# Designing a minibinder for a DUF1636 protein

The target is a DUF1636 domain-containing protein from Rhodobacterales.

Target sequence: MSPAVVLHLCSTCDPSGFSGARDGLQAALSSAGIDAAVVAQPCMNACAAPVSLALQGAGRATYFFGGIDPEADLADIVATVKCYLASPEGWIEDATACGRLRHCLKGRIPALPRG

Starting binder: DKIKRLYYELIQAFMAFLASLFNPSYFKLPKKQLLKVLNKLLKSDDDDEELRNAVQKFIDLLNKFEFTDDSDDRWDFQNELLKIYKKIREIMER

The predicted pose of the binder on its target:
């Protein structure tokens, strides 16, 4: 069964801290009752934004964030995922609840048009 | 068939433009391509004032936009873009 959302956490931006960050984020999402998986994403380019995070879900927009501190931003990441899942096609119109992640957005791609 | 082709051009150009916001070095070319498609739409529709107005608003918004690192502007700009794109799509699907 595919999760409702996949969080792609950069595994090369901070290799020594990755496992702790991944596990902490997965636990927080699970405690919030969110059907999510946090997976390693080897960063193609870590030079501009230390920790990259992407959100992806079937039928939903794809989000790319940079400058994430997975431990300090834990609550804001969970809040952002909640907004993402609650928003039609994953398109968050009011990012106030996203906290610091509002300032970390690098880009997003709308869900593909349904054919 | 002309309108269908233009609709596909709009989808492709809009998606390319949104993707270009990830990489500022690519921003200008997809913006130019999207403006080209919007100008074609503006010229092709003499009778539909609603479509003409929506297309003109899209052009005006793109011309005001300068790439920036301020992510608050990025959220609001992208919300406006998607809203007006969806309005154009609705009109063209009538």
């Amino acid at each position: 069964m595919s999760p409702a959302v996949v969080l792609h956490l950069c595994s090369t931006c901070d290799p020594s801290g990755f496992s702790g960050a991944r596990d902490g984020l997965q636990a927080a999402l699970s405690s919030a009752g969110i059907d999510a998986a946090v997976v390693a994403q080897p960063c193609m380019n870590a030079c501009a934004a230390p920790v990259s995070l992407a959100l992806q879900g079937a039928g939903r927009a794809t989000y790319f964030f940079g400058g994430i501190d997975p431990e300090a931003d834990l609550a804001d990441i969970v809040a952002t995922v909640k907004c993402y899942l609650a928003s039609p096609e994953g398109w968050i119109e009011d990012a106030t609840a996203c906290g610091r992640l509002r300032h970390c957005l690098k880009g997003r791609i709308p869900a593909l048009p349904r054919g | 068939d002309k309108i269908k082709r233009l609709y596909y051009e709009l989808i492709q150009a809009f998606m390319a433009f949104l993707a270009s916001l990830f990489n500022p070095s690519y921003f200008k070319l997809p913006k130019k391509q999207l403006l080209k498609v919007l100008n074609k739409l503006l010229k092709s529709d003499d009778d539909d004032e609603e479509l003409r107005n929506a297309v003109q608003k899209f052009i005006d918004l793109l011309n005001k936009f300068e790439f920036t690192d301020d992510s608050d502007d990025r959220w609001d700009f992208q919300n406006e873009l998607l809203k007006i794109y969806k309005k154009i799509r609705e009109i063209m699907e009538r």

Every structure and outcome here is computed, and none comes from a binding experiment.

## The binder's fourth helix

Step 1 makes two replacements in helix 4 of the binder: D72E lengthens an acidic side chain, and Q78L trades an amide for a hydrocarbon. The starting design has no reliable placement on the target, so neither Asp72 nor Gln78 has a known partner. The pair is disfavored by the calculation. The variant also lacks a dependable pose, leaving no contacts to explain the result, and the starting sequence remains the working design.

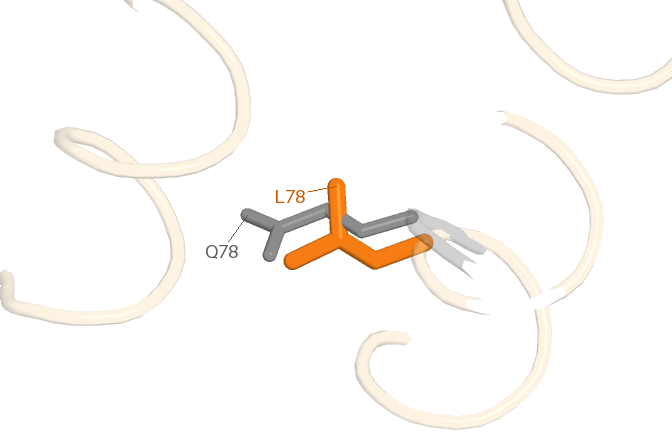
Q78L, with the old binder laid onto the new pose and no target residue near enough to draw; close-ups show the old side chain in gray, the new one in orange and target residues in blue. Here and below, any dashes link polar atoms that lie close in one sampled model; the description keeps to bonds found in a majority of the models.

Step 2 combines Q78L with R89M, removing a polar group and a positive charge from helix 4. Like Gln78, the binder's Arg89 has no assignable contacts yet. This variant underperforms in silico, and its position stays uncertain. Both variants with Leu78 have lost ground, though each carries a second replacement that could be responsible.

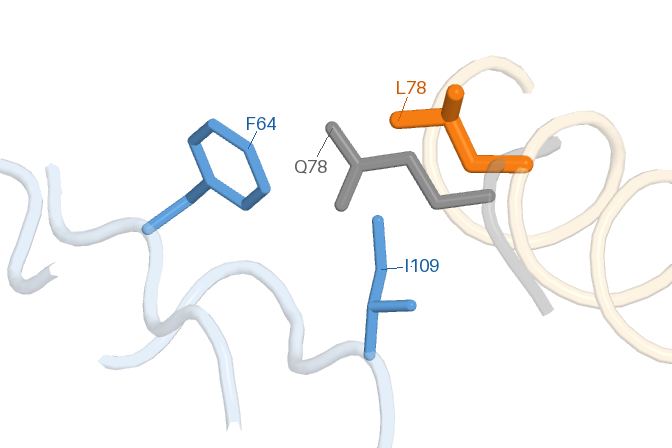
Q78L near target Phe64 and Ile109, with the old binder laid onto the new pose.

In step 3, S71R puts a long, positively charged side chain in place of a small hydroxyl-bearing one, while K86A cuts a lysine down to a methyl group. What binder Ser71 and Lys86 touch is unknown. The replacements are predicted to impair binding. No trustworthy pose emerges from moving the charge along the helix, and both are dropped.

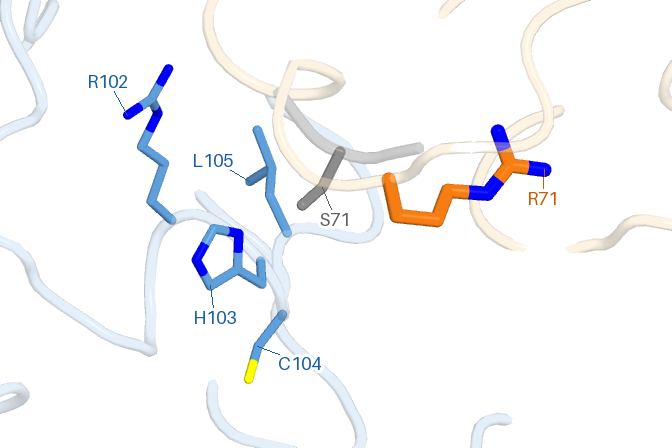
S71R with target Arg102, His103, Cys104 and Leu105.

## Helices 1 and 4 of the binder

Step 4 pairs M15F, an aromatic ring in helix 1, with Q78M, a flexible nonpolar chain in helix 4. Binder Met15 and Gln78 have no established partners. By the model, the result is less likely to bind. The extra hydrophobic surface does not settle the binder anywhere, so the cause cannot be traced.

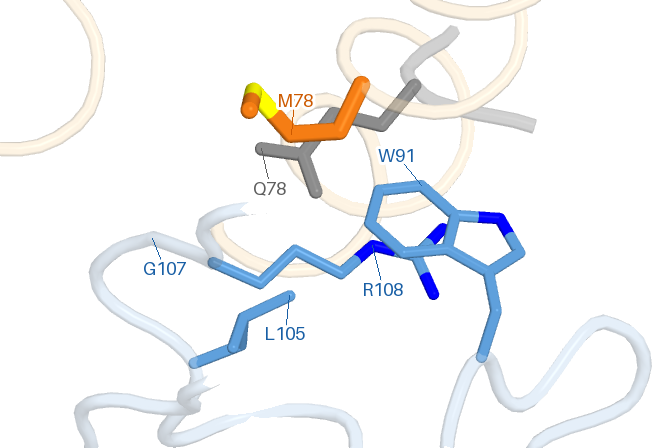
Q78M with target Trp91, Leu105, Gly107 and Arg108.

Step 5 brings D72H and N79S to helix 4, exchanging an acid for an imidazole ring and shortening a polar side chain. Neither Asp72 nor Asn79 can yet be matched to a target residue. The calculation disfavors the combination. Docking remains unresolved, so removing the charge at position 72 is not enough, at least alongside Ser79.

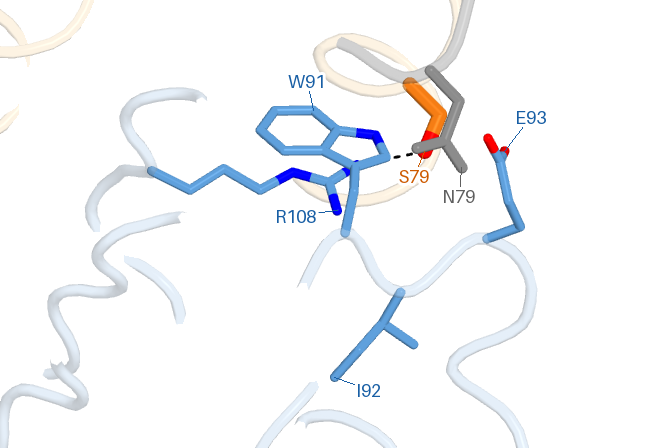
N79S with target Trp91, Ile92, Glu93 and Arg108.

Step 6 takes two positive charges off helix 4: R74F installs an aromatic ring and K86E an acid. The contacts of binder Arg74 and Lys86 are undetermined. Binding is predicted to weaken. With no credible complex before or after, the effects of charge and shape cannot be separated.

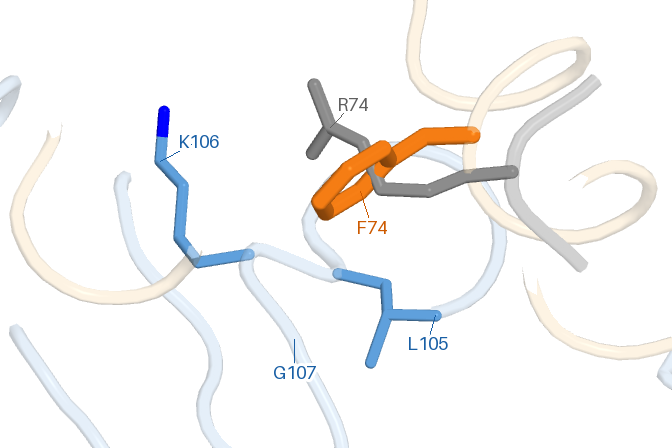
R74F with target Leu105, Lys106 and Gly107.

Step 7 is chemically conservative, with F22L keeping a helix 1 position hydrophobic and K86R keeping a helix 4 position basic. Neither old residue has a defined partner. The variant underperforms the working design in silico. It too has no firm placement, and the starting sequence stays.

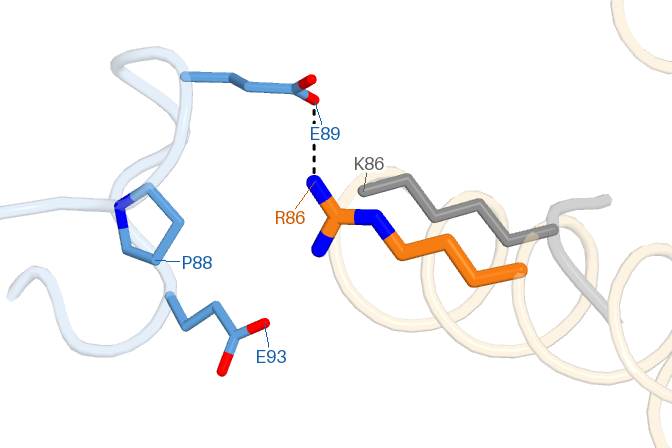
K86R with target Pro88, Glu89 and Glu93.

Step 8 introduces D72L and L82Y in helix 4, where Asp72 and Leu82 have no known contacts. Together they are predicted to improve binding, and the binder now adopts a well-defined pose. Its Leu72 rests against target Arg102 and His103. Its Tyr82 lies against target Trp91 and Pro110 and forms a hydrogen bond with target Glu89.

Leucine can cover the nonpolar parts of arginine and histidine, and it suits a helix better than aspartate does. Tyrosine offers a flat ring to the tryptophan and proline, plus a hydroxyl for the acid. These contacts, about three turns apart, may hold the helix in register, although neither replacement is tested alone. Both enter the working design.

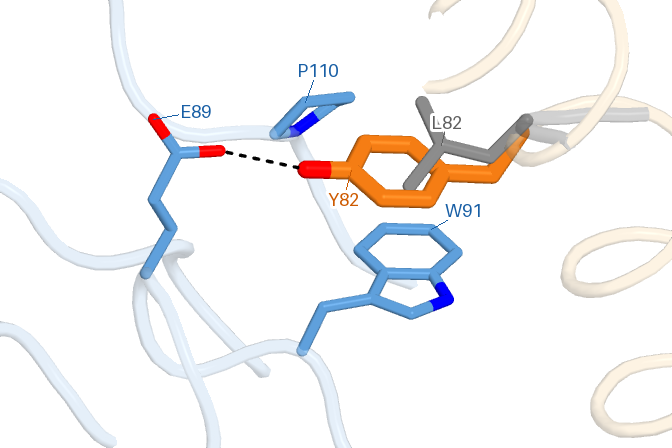
L82Y with target Glu89, Trp91 and Pro110.

## Around target Arg102, Trp91 and Phe64

Step 9 applies I11N and S71G. In helix 1, binder Ile11 leans on target Pro113. In helix 4, binder Ser71 hydrogen bonds to the backbone of target Arg102 and touches His103 and Leu105. The changes are predicted to weaken binding.

Neither Asn11 nor Gly71 keeps a stable contact. Binder Trp75 picks up target Cys98, but binder Phe14 leaves target Pro110, and both Tyr82 and Lys86 lose their polar links to target Glu89. Asparagine is probably a poor match for a proline ring, while glycine has no hydroxyl and tends to loosen a helix. Either could account for the wider disturbance, and neither is kept.

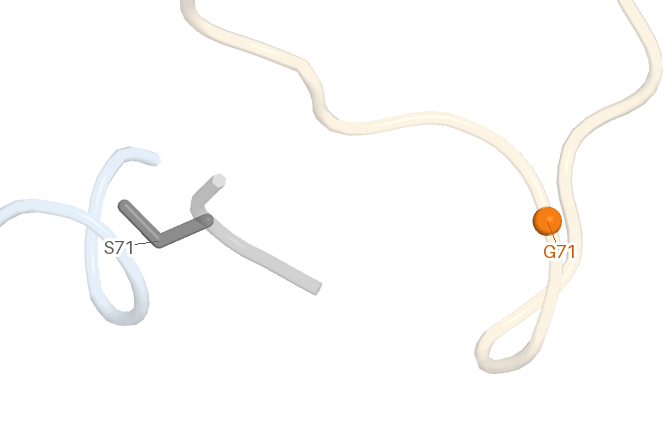
S71G, with the old binder laid onto the new pose and no target residue within drawing range.

Step 10 combines N79D with K86R. Binder Asn79 hydrogen bonds to target Trp91, Arg108 and the backbone of Glu93, and also lies against Glu93. Binder Lys86 forms a salt bridge with target Glu89. The model rates this variant less likely to bind, and it no longer docks convincingly.

Aspartate has nearly the shape of asparagine, but it cannot donate a hydrogen bond and it brings a negative charge near target Glu93. That is a plausible cause, since arginine at 86 could in principle still make a salt bridge. However, Arg86 also appears in the disfavored step 7, so it cannot be cleared.

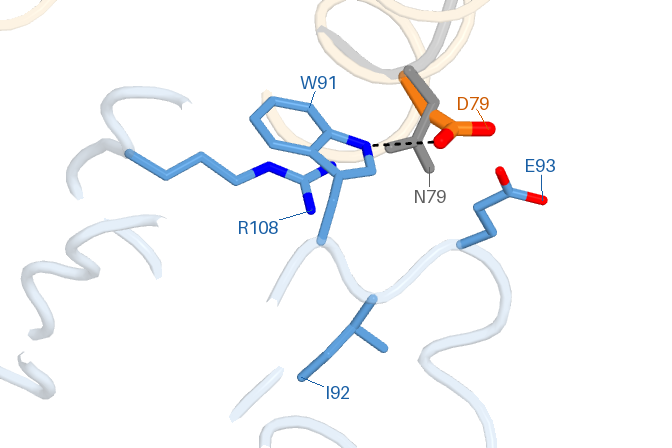
N79D with target Trp91, Ile92, Glu93 and Arg108.

Step 11 places large aromatic side chains at two positions, through F22W and R74Y. Binder Phe22 sits against target Phe64, Lys106 and Gly107, whereas binder Arg74 only grazes target Leu105 and Lys106. The pair is disfavored by the calculation, and the defined pose disappears. Tryptophan may be too bulky for the space beside these target strands, though the tyrosine could also be at fault. The working design is unchanged.

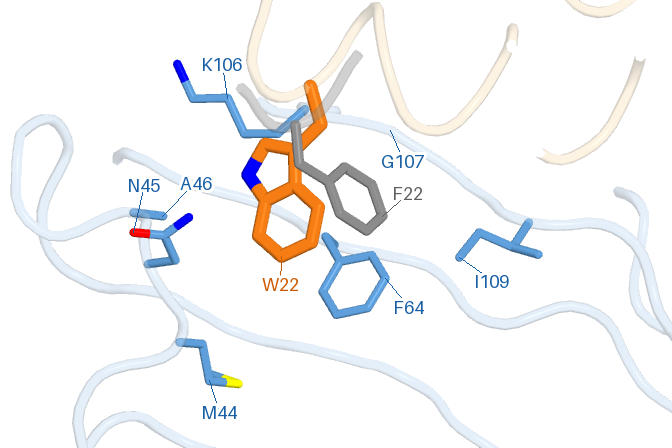
F22W with target Met44, Asn45, Ala46, Phe64, Lys106, Gly107 and Ile109.

Step 12 makes N79T and K86P. These alter the binder asparagine that bonds to target Trp91, Glu93 and Arg108, and the binder lysine that pairs with target Glu89. Binding is predicted to be severely impaired, with no reliable pose left.

Proline lacks the backbone NH that a helix needs, so it probably distorts helix 4. Threonine is shorter than asparagine and unlikely to reach the same partners. Serine, aspartate and threonine at 79 have all appeared in disfavored variants, which is consistent with a need for the amide, although each came with another replacement.

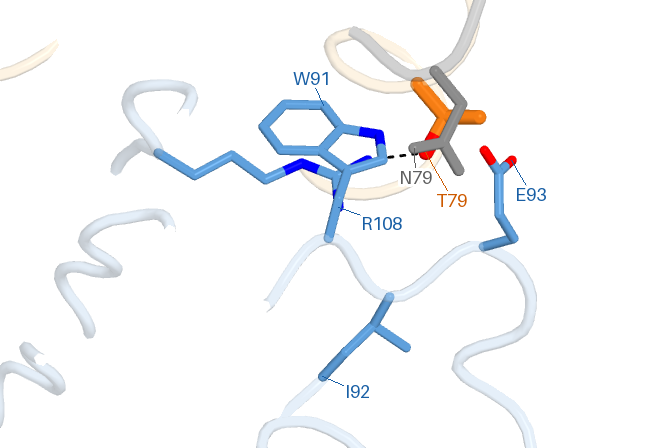
N79T with target Trp91, Ile92, Glu93 and Arg108.

## The target's Ile109–Pro113 stretch and the end of helix 1

Step 13 introduces L18M in helix 1 and Y85W in helix 4. Binder Leu18 touches target Pro110, while Tyr85 has no persistent contact. This variant outperforms the working design in silico by a wide margin, and takes its place.

Met18 keeps the contact with Pro110, and Trp85 reaches target Pro113. The salt bridge to target Glu89 passes from binder Lys86 to binder Arg89. Binder Arg74 also comes close to target Lys106, a potentially repulsive pairing. The broad indole of tryptophan suits a proline ring, and flexible methionine may fit more snugly than branched leucine, but their shares of the gain cannot be told apart.

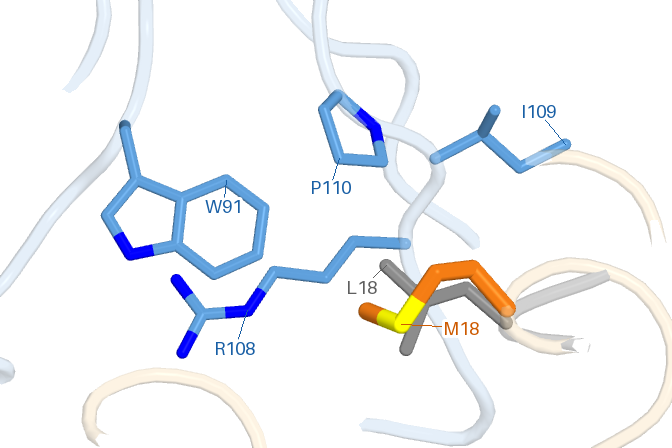
L18M with target Trp91, Arg108, Ile109 and Pro110.

Step 14 changes helix 1 with F14L and A19P. Binder Phe14 lies on target Pro110, and binder Ala19 on target Ile109. Predicted binding is essentially unchanged.

Pro19 still meets Ile109, but Leu14 makes no lasting contact and binder Met15 slips off Ile109. Binder Lys86 gains a salt bridge with target Glu93, which may offset those losses. The contacts do not explain why a proline is tolerated within this helix. Neither replacement is carried forward.

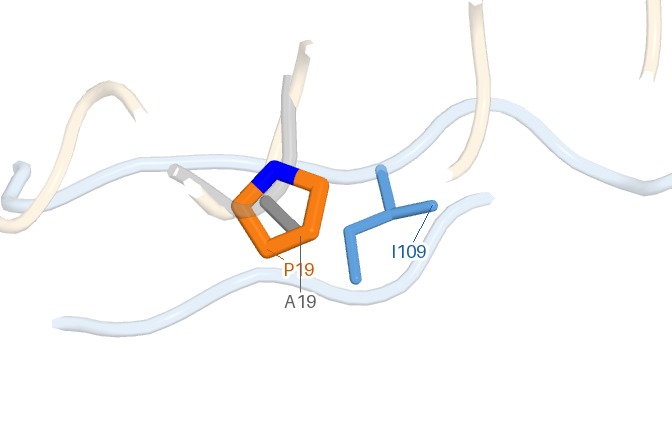
A19P with target Ile109.

Step 15 pairs D1S with F22L. Asp1, at the binder's N-terminus, has no regular partner, and Phe22 currently contacts target Phe64 and Lys106. The combination is predicted to strengthen binding and becomes the working design.

Ser1 stays clear of the target, while Leu22 touches Phe64, Lys106 and Gly107. A smaller hydrophobic side chain may sit more easily here, which would fit the result with tryptophan, though an indirect effect of Ser1 is possible. F22L was also part of the disfavored step 7, alongside K86R and in a binder with no settled pose. Any benefit therefore seems to depend on the rest of the design.

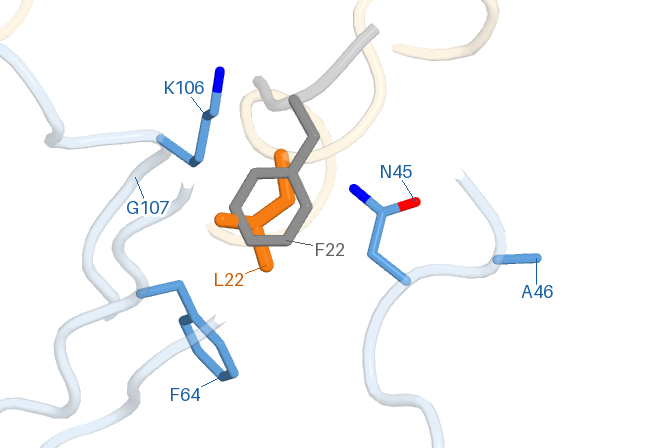
F22L with target Asn45, Ala46, Phe64, Lys106 and Gly107.

Step 16 makes S25H in the loop after helix 1 and F58M in helix 3. Neither binder Ser25 nor Phe58 has a consistent contact with the target. The calculation finds no real difference.

The new side chains also stay out of the interface, which probably explains the result. Elsewhere, binder Arg74 settles against target Leu105 and Lys106, while binder Phe14 and Trp85 lose touch with target Pro110 and Pro113, suggesting some play in those contacts. The replacements are not kept.

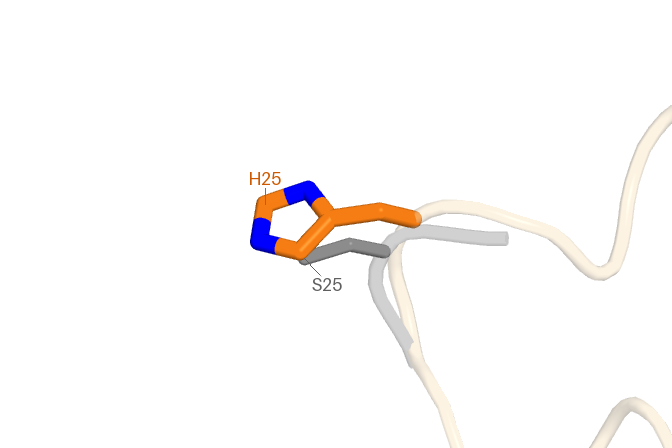
S25H, with no target residue close enough to be drawn.

## The whole interface

The best design is the one from step 15, carrying D1S, L18M, F22L, D72L, L82Y and Y85W. It far outperforms the starting binder in silico and has a confidently modelled interface.

Final binder: SKIKRLYYELIQAFMAFMASLLNPSYFKLPKKQLLKVLNKLLKSDDDDEELRNAVQKFIDLLNKFEFTDDSLDRWDFQNELYKIWKKIREIMER

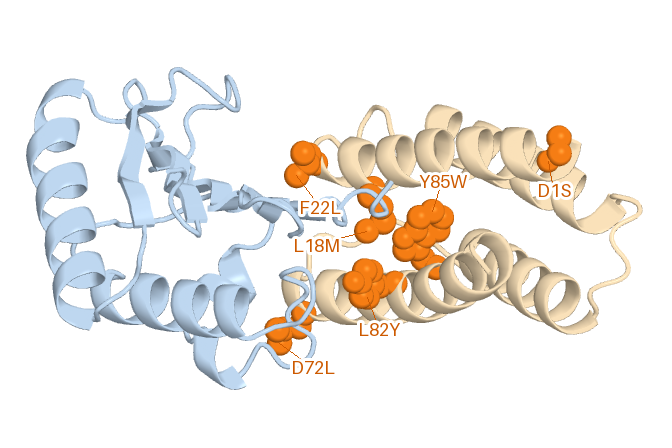
The final complex, with the target in pale blue, the binder in pale orange and side chains that differ from the start as orange spheres.

The predictions favor a binder that lays two helices against this target, with a mix of polar and aromatic residues along helix 4. Its Trp75, never replaced, nestles among target Tyr63, Ile92, Ala95, Arg102, Leu105 and Arg108, and hydrogen bonds to both arginines through backbone atoms. The binder amides Gln78 and Asn79 both hydrogen bond to target Arg108, and Asn79 also bonds to Trp91 and the Glu93 backbone.

At one end of that helix, the favored design has a small hydrogen bond donor at 71 and a leucine at 72, facing target Arg102 and His103. Nearby, binder Arg74 bonds to the backbone of target Leu105, despite the like charge of Lys106. At the other end, binder Tyr82 and Trp85 cover the target's Trp91, Pro110 and Pro113, while binder Arg89 pairs with target Glu89.

On helix 1, the model favors nonpolar side chains at 11, 14, 15, 18 and 19 along the target's Ile109–Pro113 stretch, with some tolerance at 14 and 19. A medium-sized hydrophobic residue at 22 appears to suit target Phe64.

Although every replacement was tested in a pair, the predictions argue against giving up the amides at 78 and 79, adding bulk at 22, and putting an aromatic ring at 74. They also disfavor a polar residue at 11 combined with glycine at 71, and most strongly threonine at 79 combined with a helix-breaking proline at 86.